Study questions on a minibinder for a phage ABA sandwich domain protein

The surface covered by this binder is a mixed one: greasy strand residues, a few charged side chains around them, and loops that offer their backbone. It belongs to a phage ABA sandwich domain-containing protein from Burkholderiaceae. The binder is a 69-residue minibinder with two helices followed by two strands. Everything here, structures and outcomes alike, is computed; no assay has tested any of it.

Target sequence: MSILETNVIDVIGVDPEKGIARLGISDHLEWGVGEVEHLNLLQDKINSYLRFLESGEIYDHYPDARHCQCEIELIAKYPLPQNAIDFVSKAKKIIADAGFGLSYKIVGRGN
Starting binder sequence: SEEEELEFFLNFFREFAEENGPEDALELFRMFFGSGESDGLSYYINGRYRRLESRSSSEIEEILEEALR

The two are predicted to dock like this:
């Protein structure tokens, strides 16, 4: 699944020994001329993930996650333009106030 | 069966590799499942929660590497 299905949690991995639960967003979309629509999809996807975390639904599937720091990880195929970087930075602050993490990683380029 | 669950898990990464390449699929596995300390592996993919109990994450990583060649 991917960022196009904004109501779906793409992947979760839990490492109770390290105390981390990672929730992955798979973003395969190019930026270019569709940047505004892409940002809207990203916002909707991140909001769905935050609701999943705040509702406690994650703990119904993963009781061990109750002892973990939950982190949303954006897995992007393409480098983020500045507007997307700025959006993620702002979203990270809001998500941190809710008690969770947000970060991103660009795949396919080694960084 | 656990073998069916393993195949479902591997297919997720195969599909990711078709879009992004096998090296990126392995990196995704390592990021989310690559502890190497588990006596099994639990996953949540597309609303489906399962646990693979007969293999460690390291053993599953080796199986995945072979499947993606």
């Amino acid at each position: 699944m991917s960022i196009l299905e904004t109501n779906v949690i793409d992947v979760i991995g839990v490492d109770p020994e390290k105390g981390i639960a990672r929730l992955g967003i798979s973003d395969h979309l190019e930026w270019g001329v569709g940047e505004v629509e892409h940002l809207n999809l990203l916002q909707d996807k991140i909001n769905s993930y935050l609701r999943f975390l705040e509702s406690g639904e994650i703990y119904d599937h993963y009781p061990d996650a109750r002892h973990c720091q939950c982190e949303i990880e954006l897995i992007a195929k393409y480098p983020l333009p500045q507007n997307a970087i700025d959006f993620v930075s702002k979203a990270k602050k809001i998500i941190a106030d809710a008690g969770f993490g947000l970060s991103y990683k660009i795949v396919g380029r080694g960084n | 069966s656990e073998e069916e669950e393993l195949e479902f898990f591997l297919n997720f990464f195969r599909e990711f590799a078709e879009e992004n390449g096998p090296e990126d699929a392995l990196e995704l596995f390592r990021m989310f499942f690559g502890s190497g300390e588990s006596d099994g592996l639990s996953y949540y993919i597309n609303g489906r929660y399962r646990r693979l109990e007969s293999r460690s994450s390291s053993e599953i990583e080796e199986i995945l590497e072979e499947a993606l060649r």

In the starting model, the binder's helices lie over the target's Val11, Ile75 and Lys105. Phe32 and Phe33, at the end of helix 2 and just after it, cover the strand from Val11 to Gly13. The binder's Tyr44, in strand 1, sits among the target's Ile9, Ile12, Phe52, His61 and Tyr62. The start is the first current lead. Where swaps come together, the outcome belongs to the whole set.

Problem: A design carries L28M and N46F. Leu28, in helix 2, rests on the target's Ile75. Asn46, in the loop between the strands, touches the target's Met1 and pairs backbone to backbone with its Asp10. In terms of predicted binding, is this variant an improvement or a regression over the current lead?

Solution: A regression, by prediction, so the current lead stays. Phe46 keeps the backbone pairing and lies on Met1 and Asp10, but Met28 only grazes the target's Val11. Lost greasy cover over Ile75 is a likely reason.

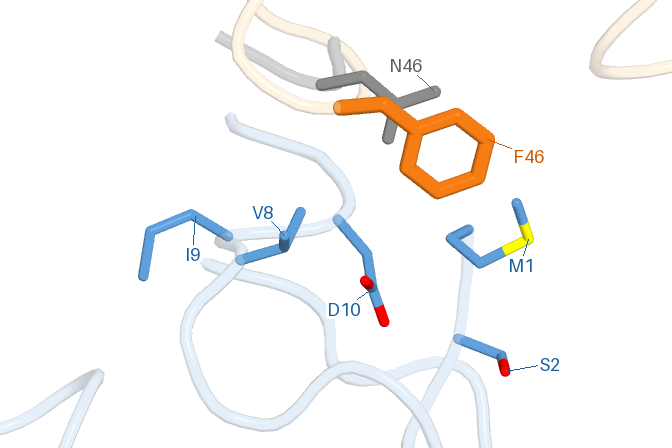
N46F beside the target's Met1, Ser2, Val8, Ile9 and Asp10, with the old side chain gray, the new one orange and the target blue. Dashes in these pictures mark polar contacts in a single prediction; the text counts only contacts that most of the models share.

Problem: The next design combines E15S, Y43F, N46D and Y49R. Glu15, in helix 1, has no lasting contact. Tyr43, in strand 1, makes a backbone hydrogen bond to the target's Tyr62, and Tyr49, in strand 2, lies against that same Tyr62. Asn46 is as before. Could I trouble you to assess whether these swaps make a better or a worse predicted binder?

Solution: A much worse one, by prediction; all four are dropped. The model gives no trustworthy pose, so contacts cannot explain the fall. Replacing an aromatic ring with a charged Arg beside Tyr62 may contribute.

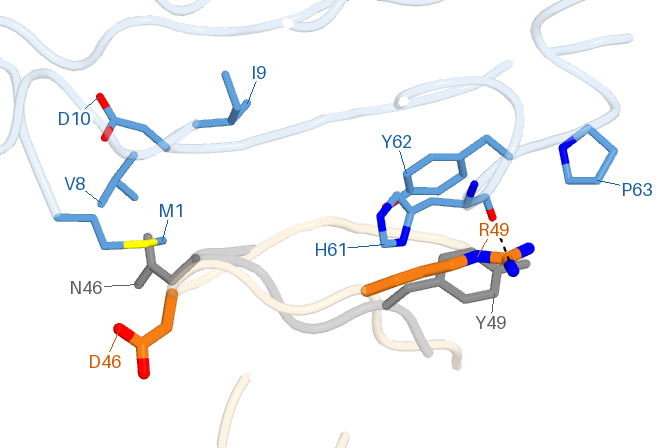
N46D and Y49R near the target's Met1, Val8, Ile9, Asp10, His61, Tyr62 and Pro63.

Problem: Now take M31A with N46D. Met31, in helix 2, lies on the target's Ile75 and Lys105, and its backbone hydrogen-bonds to Arg22. Asn46 holds Met1 and Asp10. Is this a neutral change as far as predicted binding goes?

Solution: No, it is predicted to be detrimental, and the current lead stands. Ala31 keeps only the backbone bond. Asp46 keeps its contacts but sits near the target's Glu5, which is also negative. Either the lost bulk or the charge clash could be responsible.

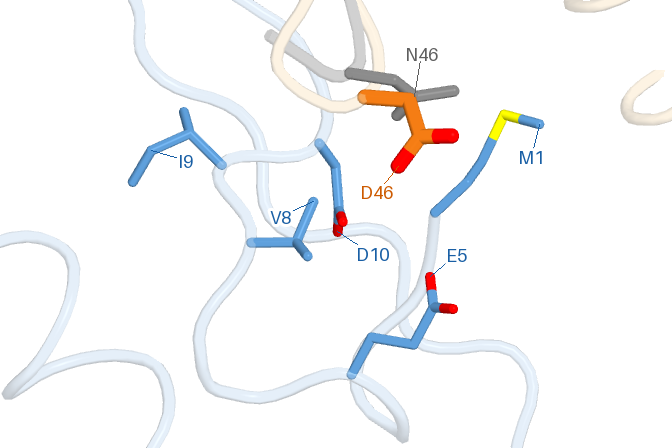
N46D near the target's Met1, Glu5, Val8, Ile9 and Asp10.

Problem: A design has F16S in helix 1 and L28I in helix 2. Both old side chains rest on the target's Ile75. Indicate whether the pair raises, lowers or preserves predicted binding.

Solution: It lowers it, by prediction, and neither swap is kept. Ile28 still covers Ile75, but Ser16 has no lasting contact, and Met31 loses its backbone bond to the target's Arg22. A small polar Ser probably covers a greasy Ile poorly.

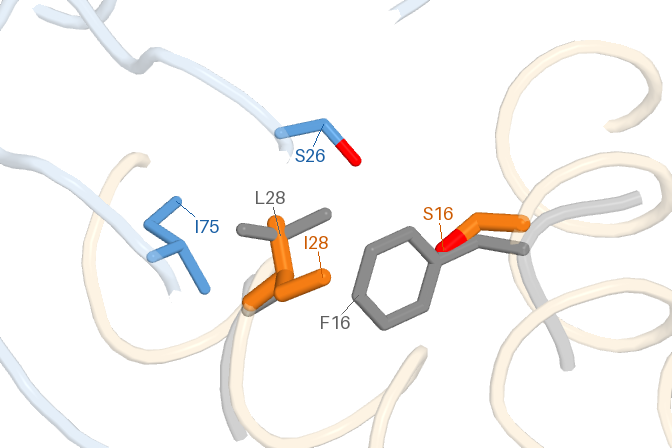
F16S and L28I near the target's Ser26 and Ile75.

Problem: Consider F12L, F33L, E37K and N46D together. Phe12, in helix 1, lies on the target's Val11; Phe33 covers Val11, Ile12 and Gly13. Glu37, in the loop after helix 2, sits near the target's Glu17, an unfavorable pairing of charges. Asn46 holds Met1 and Asp10. In terms of predicted binding, is this an improvement or a regression over the current lead?

Solution: A large regression, by prediction; the current lead stays. No reliable pose emerges to show why. Two aromatic rings are lost at once, which may outweigh any relief from Lys37.

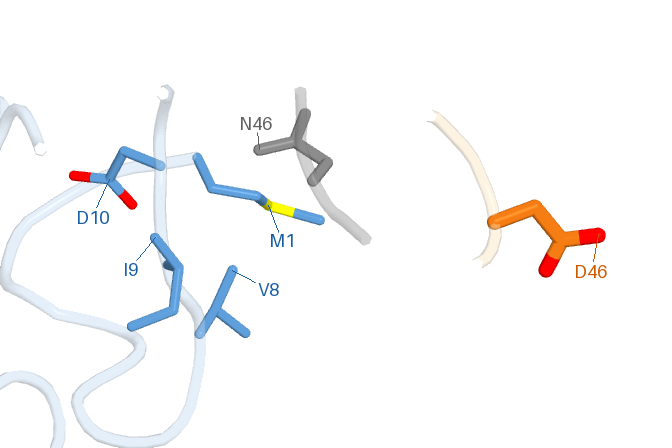
N46D laid onto the earlier design's pose, with the target's Met1, Val8, Ile9 and Asp10.

Problem: This design pairs F12M with N46F. Phe12 rests on the target's Val11, while Asn46 touches Met1 and pairs with the backbone of Asp10. Could I trouble you to assess whether it is a better or a worse predicted binder?

Solution: A far worse one, by prediction, so both swaps are discarded. The model does not settle on a dependable placement, and the contacts leave the cause open.

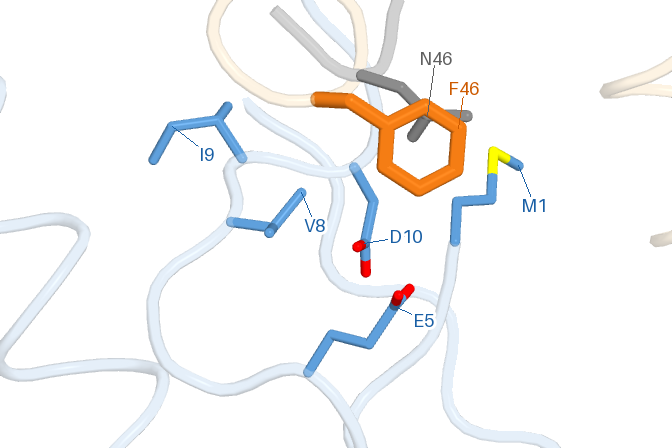
N46F near the target's Met1, Glu5, Val8, Ile9 and Asp10.

Problem: M31L and Y49I come next. Met31 lies on the target's Ile75 and Lys105 and has a backbone bond to Arg22; Tyr49 rests on the target's Tyr62. Is the pair neutral as far as predicted binding goes?

Solution: No, it is predicted to be detrimental, and the current lead holds. Leu31 keeps the backbone bond but now lies on Arg22 and Glu73. Ile49 touches His61 and Tyr62. Elsewhere, Glu19 loses its backbone bond to the target's Lys77, and Phe33 leaves Val11 and Ile12. Less cover on the greasy strands is a plausible reason.

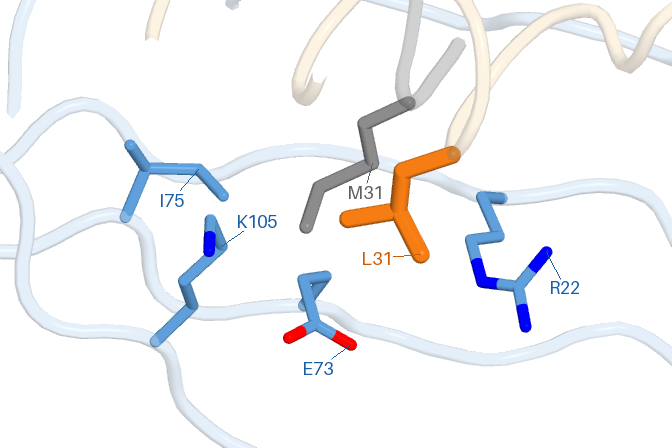
M31L near the target's Arg22, Glu73, Ile75 and Lys105.

Problem: A design carries M31P, F32R, Y44F and N46S. Met31 and Asn46 have the contacts already described. Phe32, in helix 2, covers the target's Val11, Gly13, Arg22, Leu23, Gly24 and Ile75. Tyr44 sits among Ile9, Ile12, Phe52, His61 and Tyr62, with backbone bonds to Ile12 and Tyr62. Indicate whether the set raises, lowers or preserves predicted binding.

Solution: It lowers it sharply, by prediction; nothing is carried forward. There is no pose to trust. Proline tends to disrupt helices, so P31 may be one cause among several.

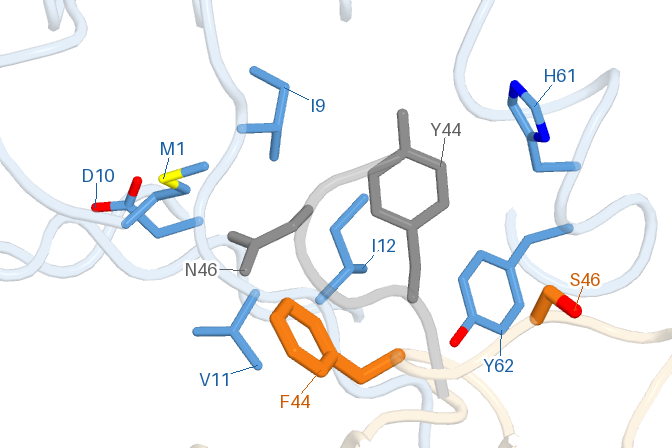
Y44F and N46S laid onto the earlier design's pose, with the target's Met1, Ile9, Asp10, Val11, Ile12, His61 and Tyr62.

Problem: Here the swaps are F16L, F33W, E37S and G47D. Phe16 rests on the target's Ile75, Phe33 on Val11 to Gly13. Glu37 sits near the target's Glu17, and Gly47, in the loop between the strands, just grazes Ile9. In terms of predicted binding, is this an improvement or a regression over the current lead?

Solution: A large regression, by prediction, and the current lead remains. The placement is too uncertain to read contacts from. The wider Trp33 or the added side chain at 47 may crowd the surface, but nothing separates them.

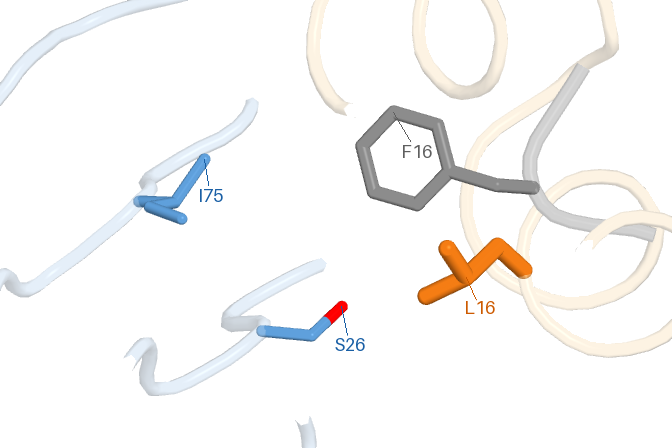
F16L near the target's Ser26 and Ile75.

Problem: F12L, E37K, Y44A and N46L are made together. Phe12 lies on the target's Val11, Glu37 is near Glu17, Tyr44 fills its place among Ile9, Ile12, Phe52, His61 and Tyr62, and Asn46 holds Met1 and Asp10. Could I trouble you to assess whether this gives a better or a worse predicted binder?

Solution: A far worse one, by prediction; the swaps are set aside. Again the model offers no firm pose. Ala44 is much smaller than Tyr and would probably leave a gap.

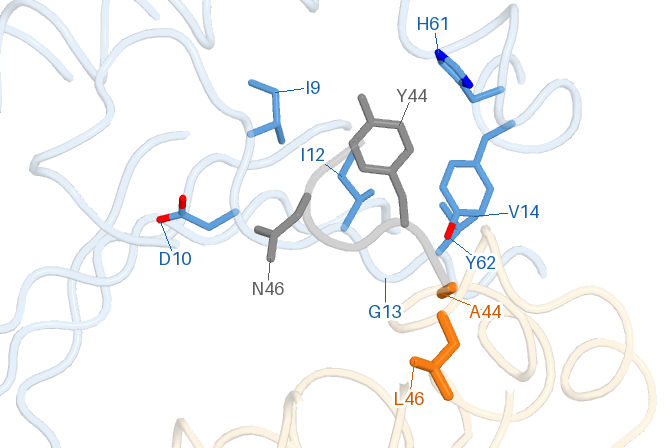
Y44A and N46L laid onto the earlier design's pose, with the target's Ile9, Asp10, Ile12, Gly13, Val14, His61 and Tyr62.

Problem: Next are F16D, F32W, N46Q and Y49Q. Phe16 rests on the target's Ile75, Phe32 spans Val11 through Ile75, Asn46 holds Met1 and Asp10, and Tyr49 lies on Tyr62. Is this set neutral as far as predicted binding goes?

Solution: No, it is predicted to be strongly detrimental, and the current lead is unchanged. The pose is unreliable. A charged Asp16 facing greasy Ile75 is a likely handicap, though not an isolated one.

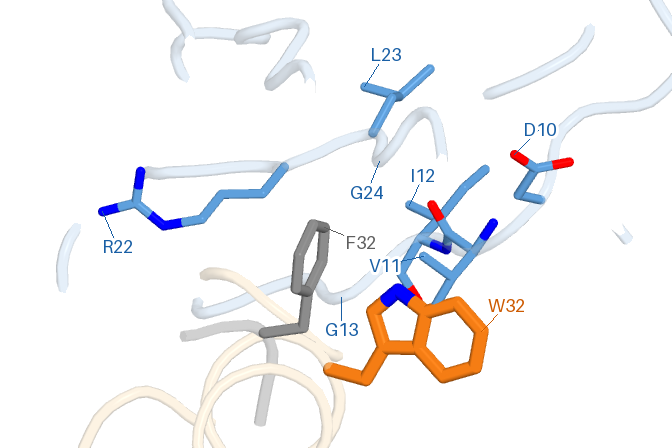
F32W laid onto the earlier design's pose, with the target's Asp10, Val11, Ile12, Gly13, Arg22, Leu23 and Gly24.

Problem: F12V and F33M change two Phe residues. Phe12 rests on the target's Val11, and Phe33 on Val11, Ile12 and Gly13. Indicate whether the pair raises, lowers or preserves predicted binding.

Solution: It lowers it, by prediction, so both Phe residues stay. Val12 moves to the target's Met1, joined there by Leu28, while Met33 merely brushes Val11. Glu27 no longer lies on Lys105, and Met31 loses its backbone bond to Arg22. The lost aromatic bulk is the likeliest reason.

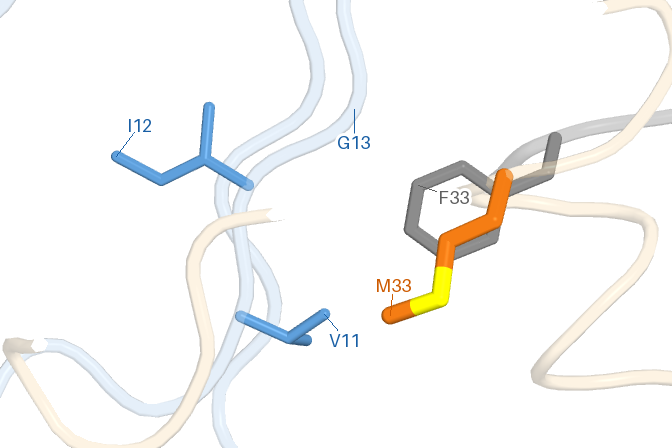
F33M near the target's Val11, Ile12 and Gly13.

Problem: M31F and G34P are made together. Met31 covers the target's Ile75 and Lys105, with a backbone bond to Arg22. Gly34, in the loop after helix 2, has no lasting contact. In terms of predicted binding, is this an improvement or a regression over the current lead?

Solution: An improvement, by prediction; both swaps are carried forward in a new current lead. Phe31 spreads over Arg22, Glu73, Ile75 and Lys105, and Pro34 touches the target's Asp15. Ser42 and Tyr49 gain hydrogen bonds to Asp64. In exchange, Asp24 loses its bond to the backbone of Gly108, and Glu27 its salt bridge with Lys105. The broader reach of Phe31 may help pay for this.

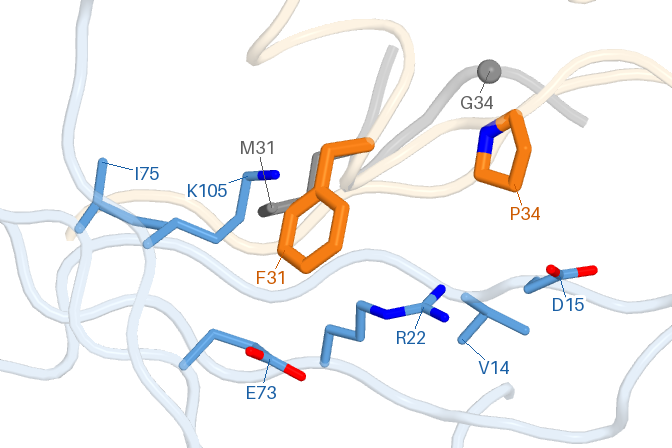
M31F and G34P near the target's Val14, Asp15, Arg22, Glu73, Ile75 and Lys105.

Problem: On that lead, a design adds E27D, L28Q, Y44D and N46K. Glu27, in helix 2, now only grazes the target's Gly110 and Asn111. Leu28 rests on Ile75, Tyr44 keeps its greasy surroundings and its pairing with Ile12, and Asn46 holds Met1 and Asp10. Could I trouble you to assess whether this is a better or a worse predicted binder?

Solution: A far worse one, by prediction; the current lead stays. No dependable pose is found. Asp44 would put a charge among Ile9, Ile12 and Phe52, a poor match.

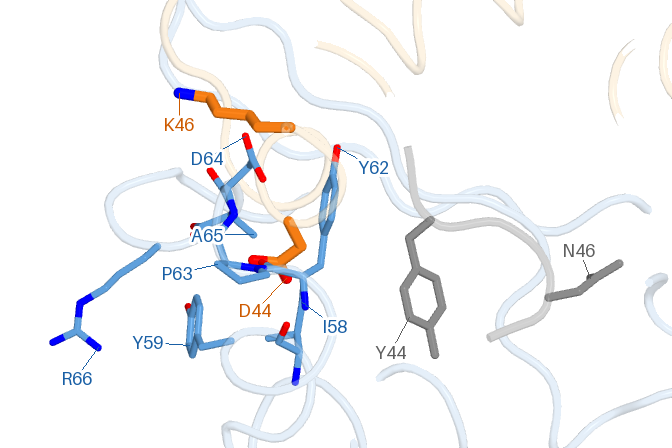
Y44D and N46K laid onto the earlier design's pose, with the target's Ile58, Tyr59, Tyr62, Pro63, Asp64, Ala65 and Arg66.

Problem: F12W comes with N46L. Phe12 now touches the target's Met1 and Val11; Asn46 holds Met1 and Asp10. Is this neutral as far as predicted binding goes?

Solution: No, it is predicted to be strongly detrimental, and both swaps are dropped. Trp12 reaches Val11 and Ile75 and hydrogen-bonds to Ser26, but Leu46 has no lasting contact. The whole binder shifts: Phe16 leaves Ile75, Glu19 loses its backbone bond to Lys77, and Asn20 leaves Val107. New contacts from Glu5, Phe8 and Phe9 do not seem to compensate. The larger Trp may force the shift, though losing Asn46 could too.

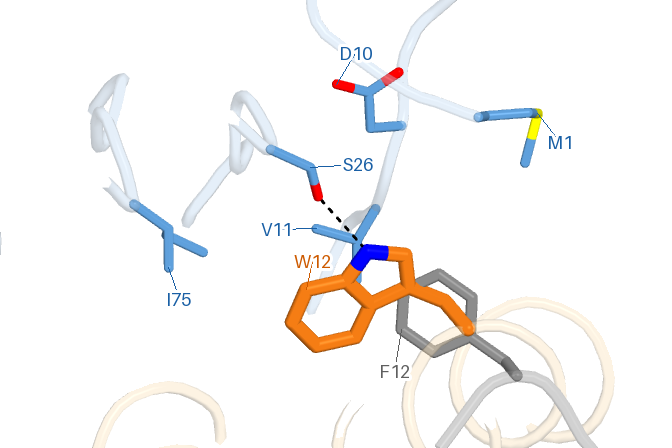
F12W near the target's Met1, Asp10, Val11, Ser26 and Ile75.

Problem: A design carries E5S, E19F, Y43F and Y44M. Glu5, in helix 1, has no lasting contact. Glu19, at the end of that helix, has a backbone bond and a salt bridge to the target's Lys77. Tyr43 grazes Ile12 and Tyr62, and Tyr44 sits in its usual place. Indicate whether the set raises, lowers or preserves predicted binding.

Solution: It raises it, by prediction, and all four swaps enter the new current lead. Phe19 gives up the salt bridge, keeps the backbone bond and rests on the target's His28. Met44 loses only Tyr62, Phe43 grazes as before, and Gly47 gains a backbone pairing with Ile9. Ring-to-ring contact with His28 may help, but the gain is not isolated.

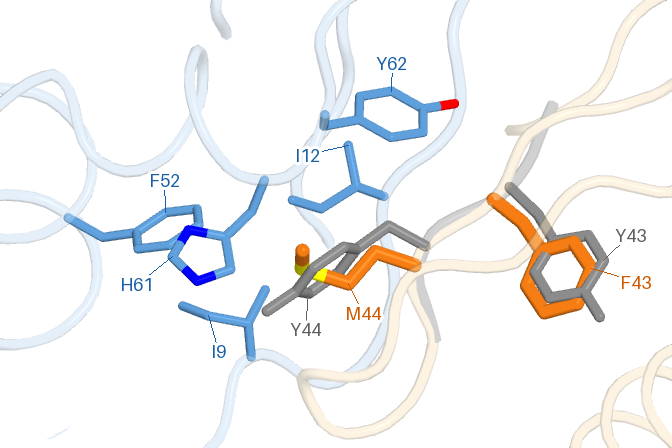
Y44M and Y43F near the target's Ile9, Ile12, Phe52, His61 and Tyr62.

Problem: Now F9L, S35P, G36S and M44Y. Phe9, in helix 1, has no lasting contact; Ser35 and Gly36, in the loop after helix 2, graze the target's Glu17, and Gly36 also Pro16. Met44 touches Ile9, Ile12, Phe52 and His61. In terms of predicted binding, is this an improvement or a regression over the current lead?

Solution: An improvement, by prediction, and all four are carried forward. Tyr44 regains Tyr62, and Phe12 gains Asp10, while Phe33 loses Ile12. The other three new residues make no lasting contact. Tyr's larger aromatic side chain is a plausible part of the gain.

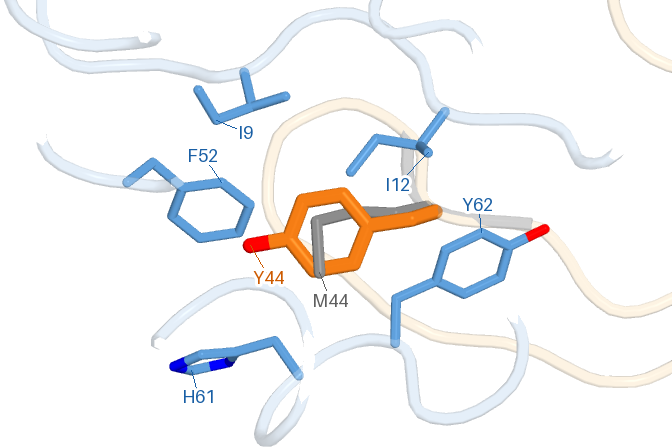
M44Y near the target's Ile9, Ile12, Phe52, His61 and Tyr62.

Problem: F19T, F33L, Y44H and Y49R are tried on this lead. Phe19 rests on the target's His28, Phe33 on Val11 and Gly13, and Tyr44 in its greasy niche. Tyr49 lies on Tyr62 and Pro63 and hydrogen-bonds to Asp64. Could I trouble you to assess whether this is a better or a worse predicted binder?

Solution: A far worse one, by prediction; the current lead stays. The model finds no convincing pose. Four aromatic contacts are disturbed together, so the blame cannot be divided.

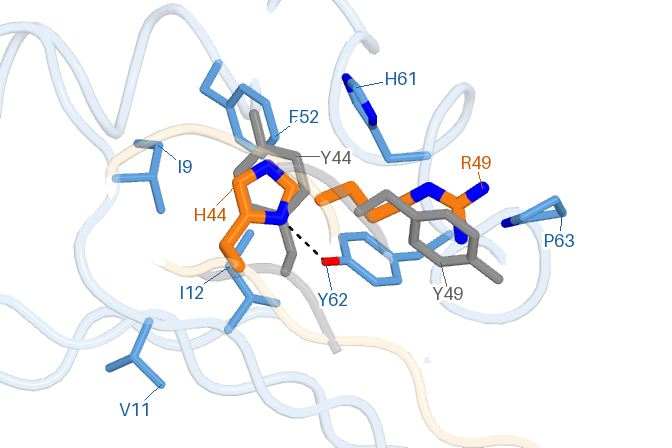
Y44H and Y49R near the target's Ile9, Val11, Ile12, Phe52, His61, Tyr62 and Pro63.

Problem: Last come F12W, F19M, E27D and F31V. Phe12 touches the target's Met1, Asp10 and Val11; Phe19 rests on His28. Glu27 again has its salt bridge with Lys105, and Phe31 lies on Arg22, Glu73 and Lys105. Is this neutral as far as predicted binding goes?

Solution: No, it is predicted to be detrimental, and the current lead is kept. Trp12 holds the same three residues, and Met19 adds Met1. But Asp27 loses Lys105, and Val31 keeps only Arg22. Shorter side chains at 27 and 31 are the likely weakness.

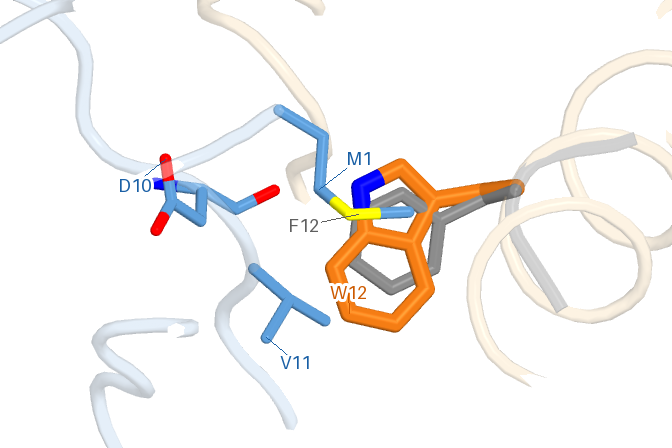
F12W near the target's Met1, Asp10 and Val11.

The overall best is therefore the design that brought in F9L, S35P, G36S and M44Y. It is predicted to bind far better than the start, from which it differs by E5S, F9L, E19F, M31F, G34P, S35P, G36S and Y43F.

Final binder sequence: SEEESLEFLLNFFREFAEFNGPEDALELFRFFFPPSESDGLSFYINGRYRRLESRSSSEIEEILEEALR

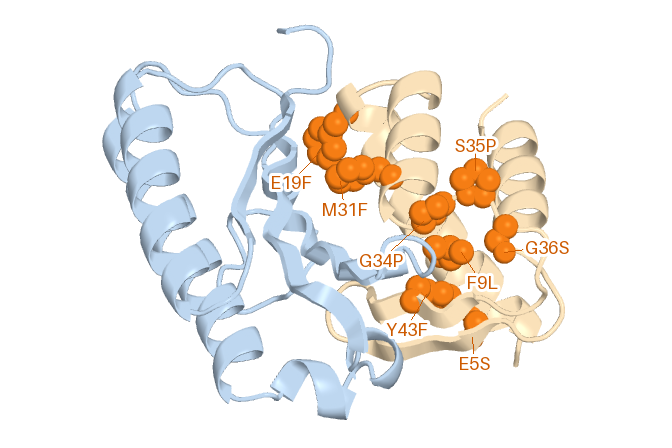
The whole final complex, with the target pale blue, the binder pale orange, and the side chains that differ from the start shown as orange spheres.

What does this target want from a binder? The predictions favor aromatic side chains over its greasy strands: Phe at binder positions 12, 16, 32 and 33, near the target's Val11 and Ile75. Every replacement tried there sat in a design that fell. Leu28 adds cover on Ile75, and its replacements fared no better. At 31, Phe came in with a gain, while Ala, Leu, Val and Pro all came with losses.

Tyr suits position 44, among Ile9, Ile12, Phe52, His61 and Tyr62. Met appeared there in one improved design, but Phe, Ala, Asp and His came only with large losses. Tyr49 also looks worth keeping beside Tyr62 and Asp64. Asn46 belongs in its loop, by Met1 and the backbone of Asp10; no design that replaced it improved. Phe19 is favored near His28, and Glu27, rather than the shorter Asp, near Lys105.

The predictions advise against charge or lost bulk in the greasy patches, and against proline inside helix 2, although Pro34 just after it came with a gain. These lessons stay tentative, because every design changed at least two residues. The swaps at 5, 9, 35 and 36 show no lasting contact that would explain their part.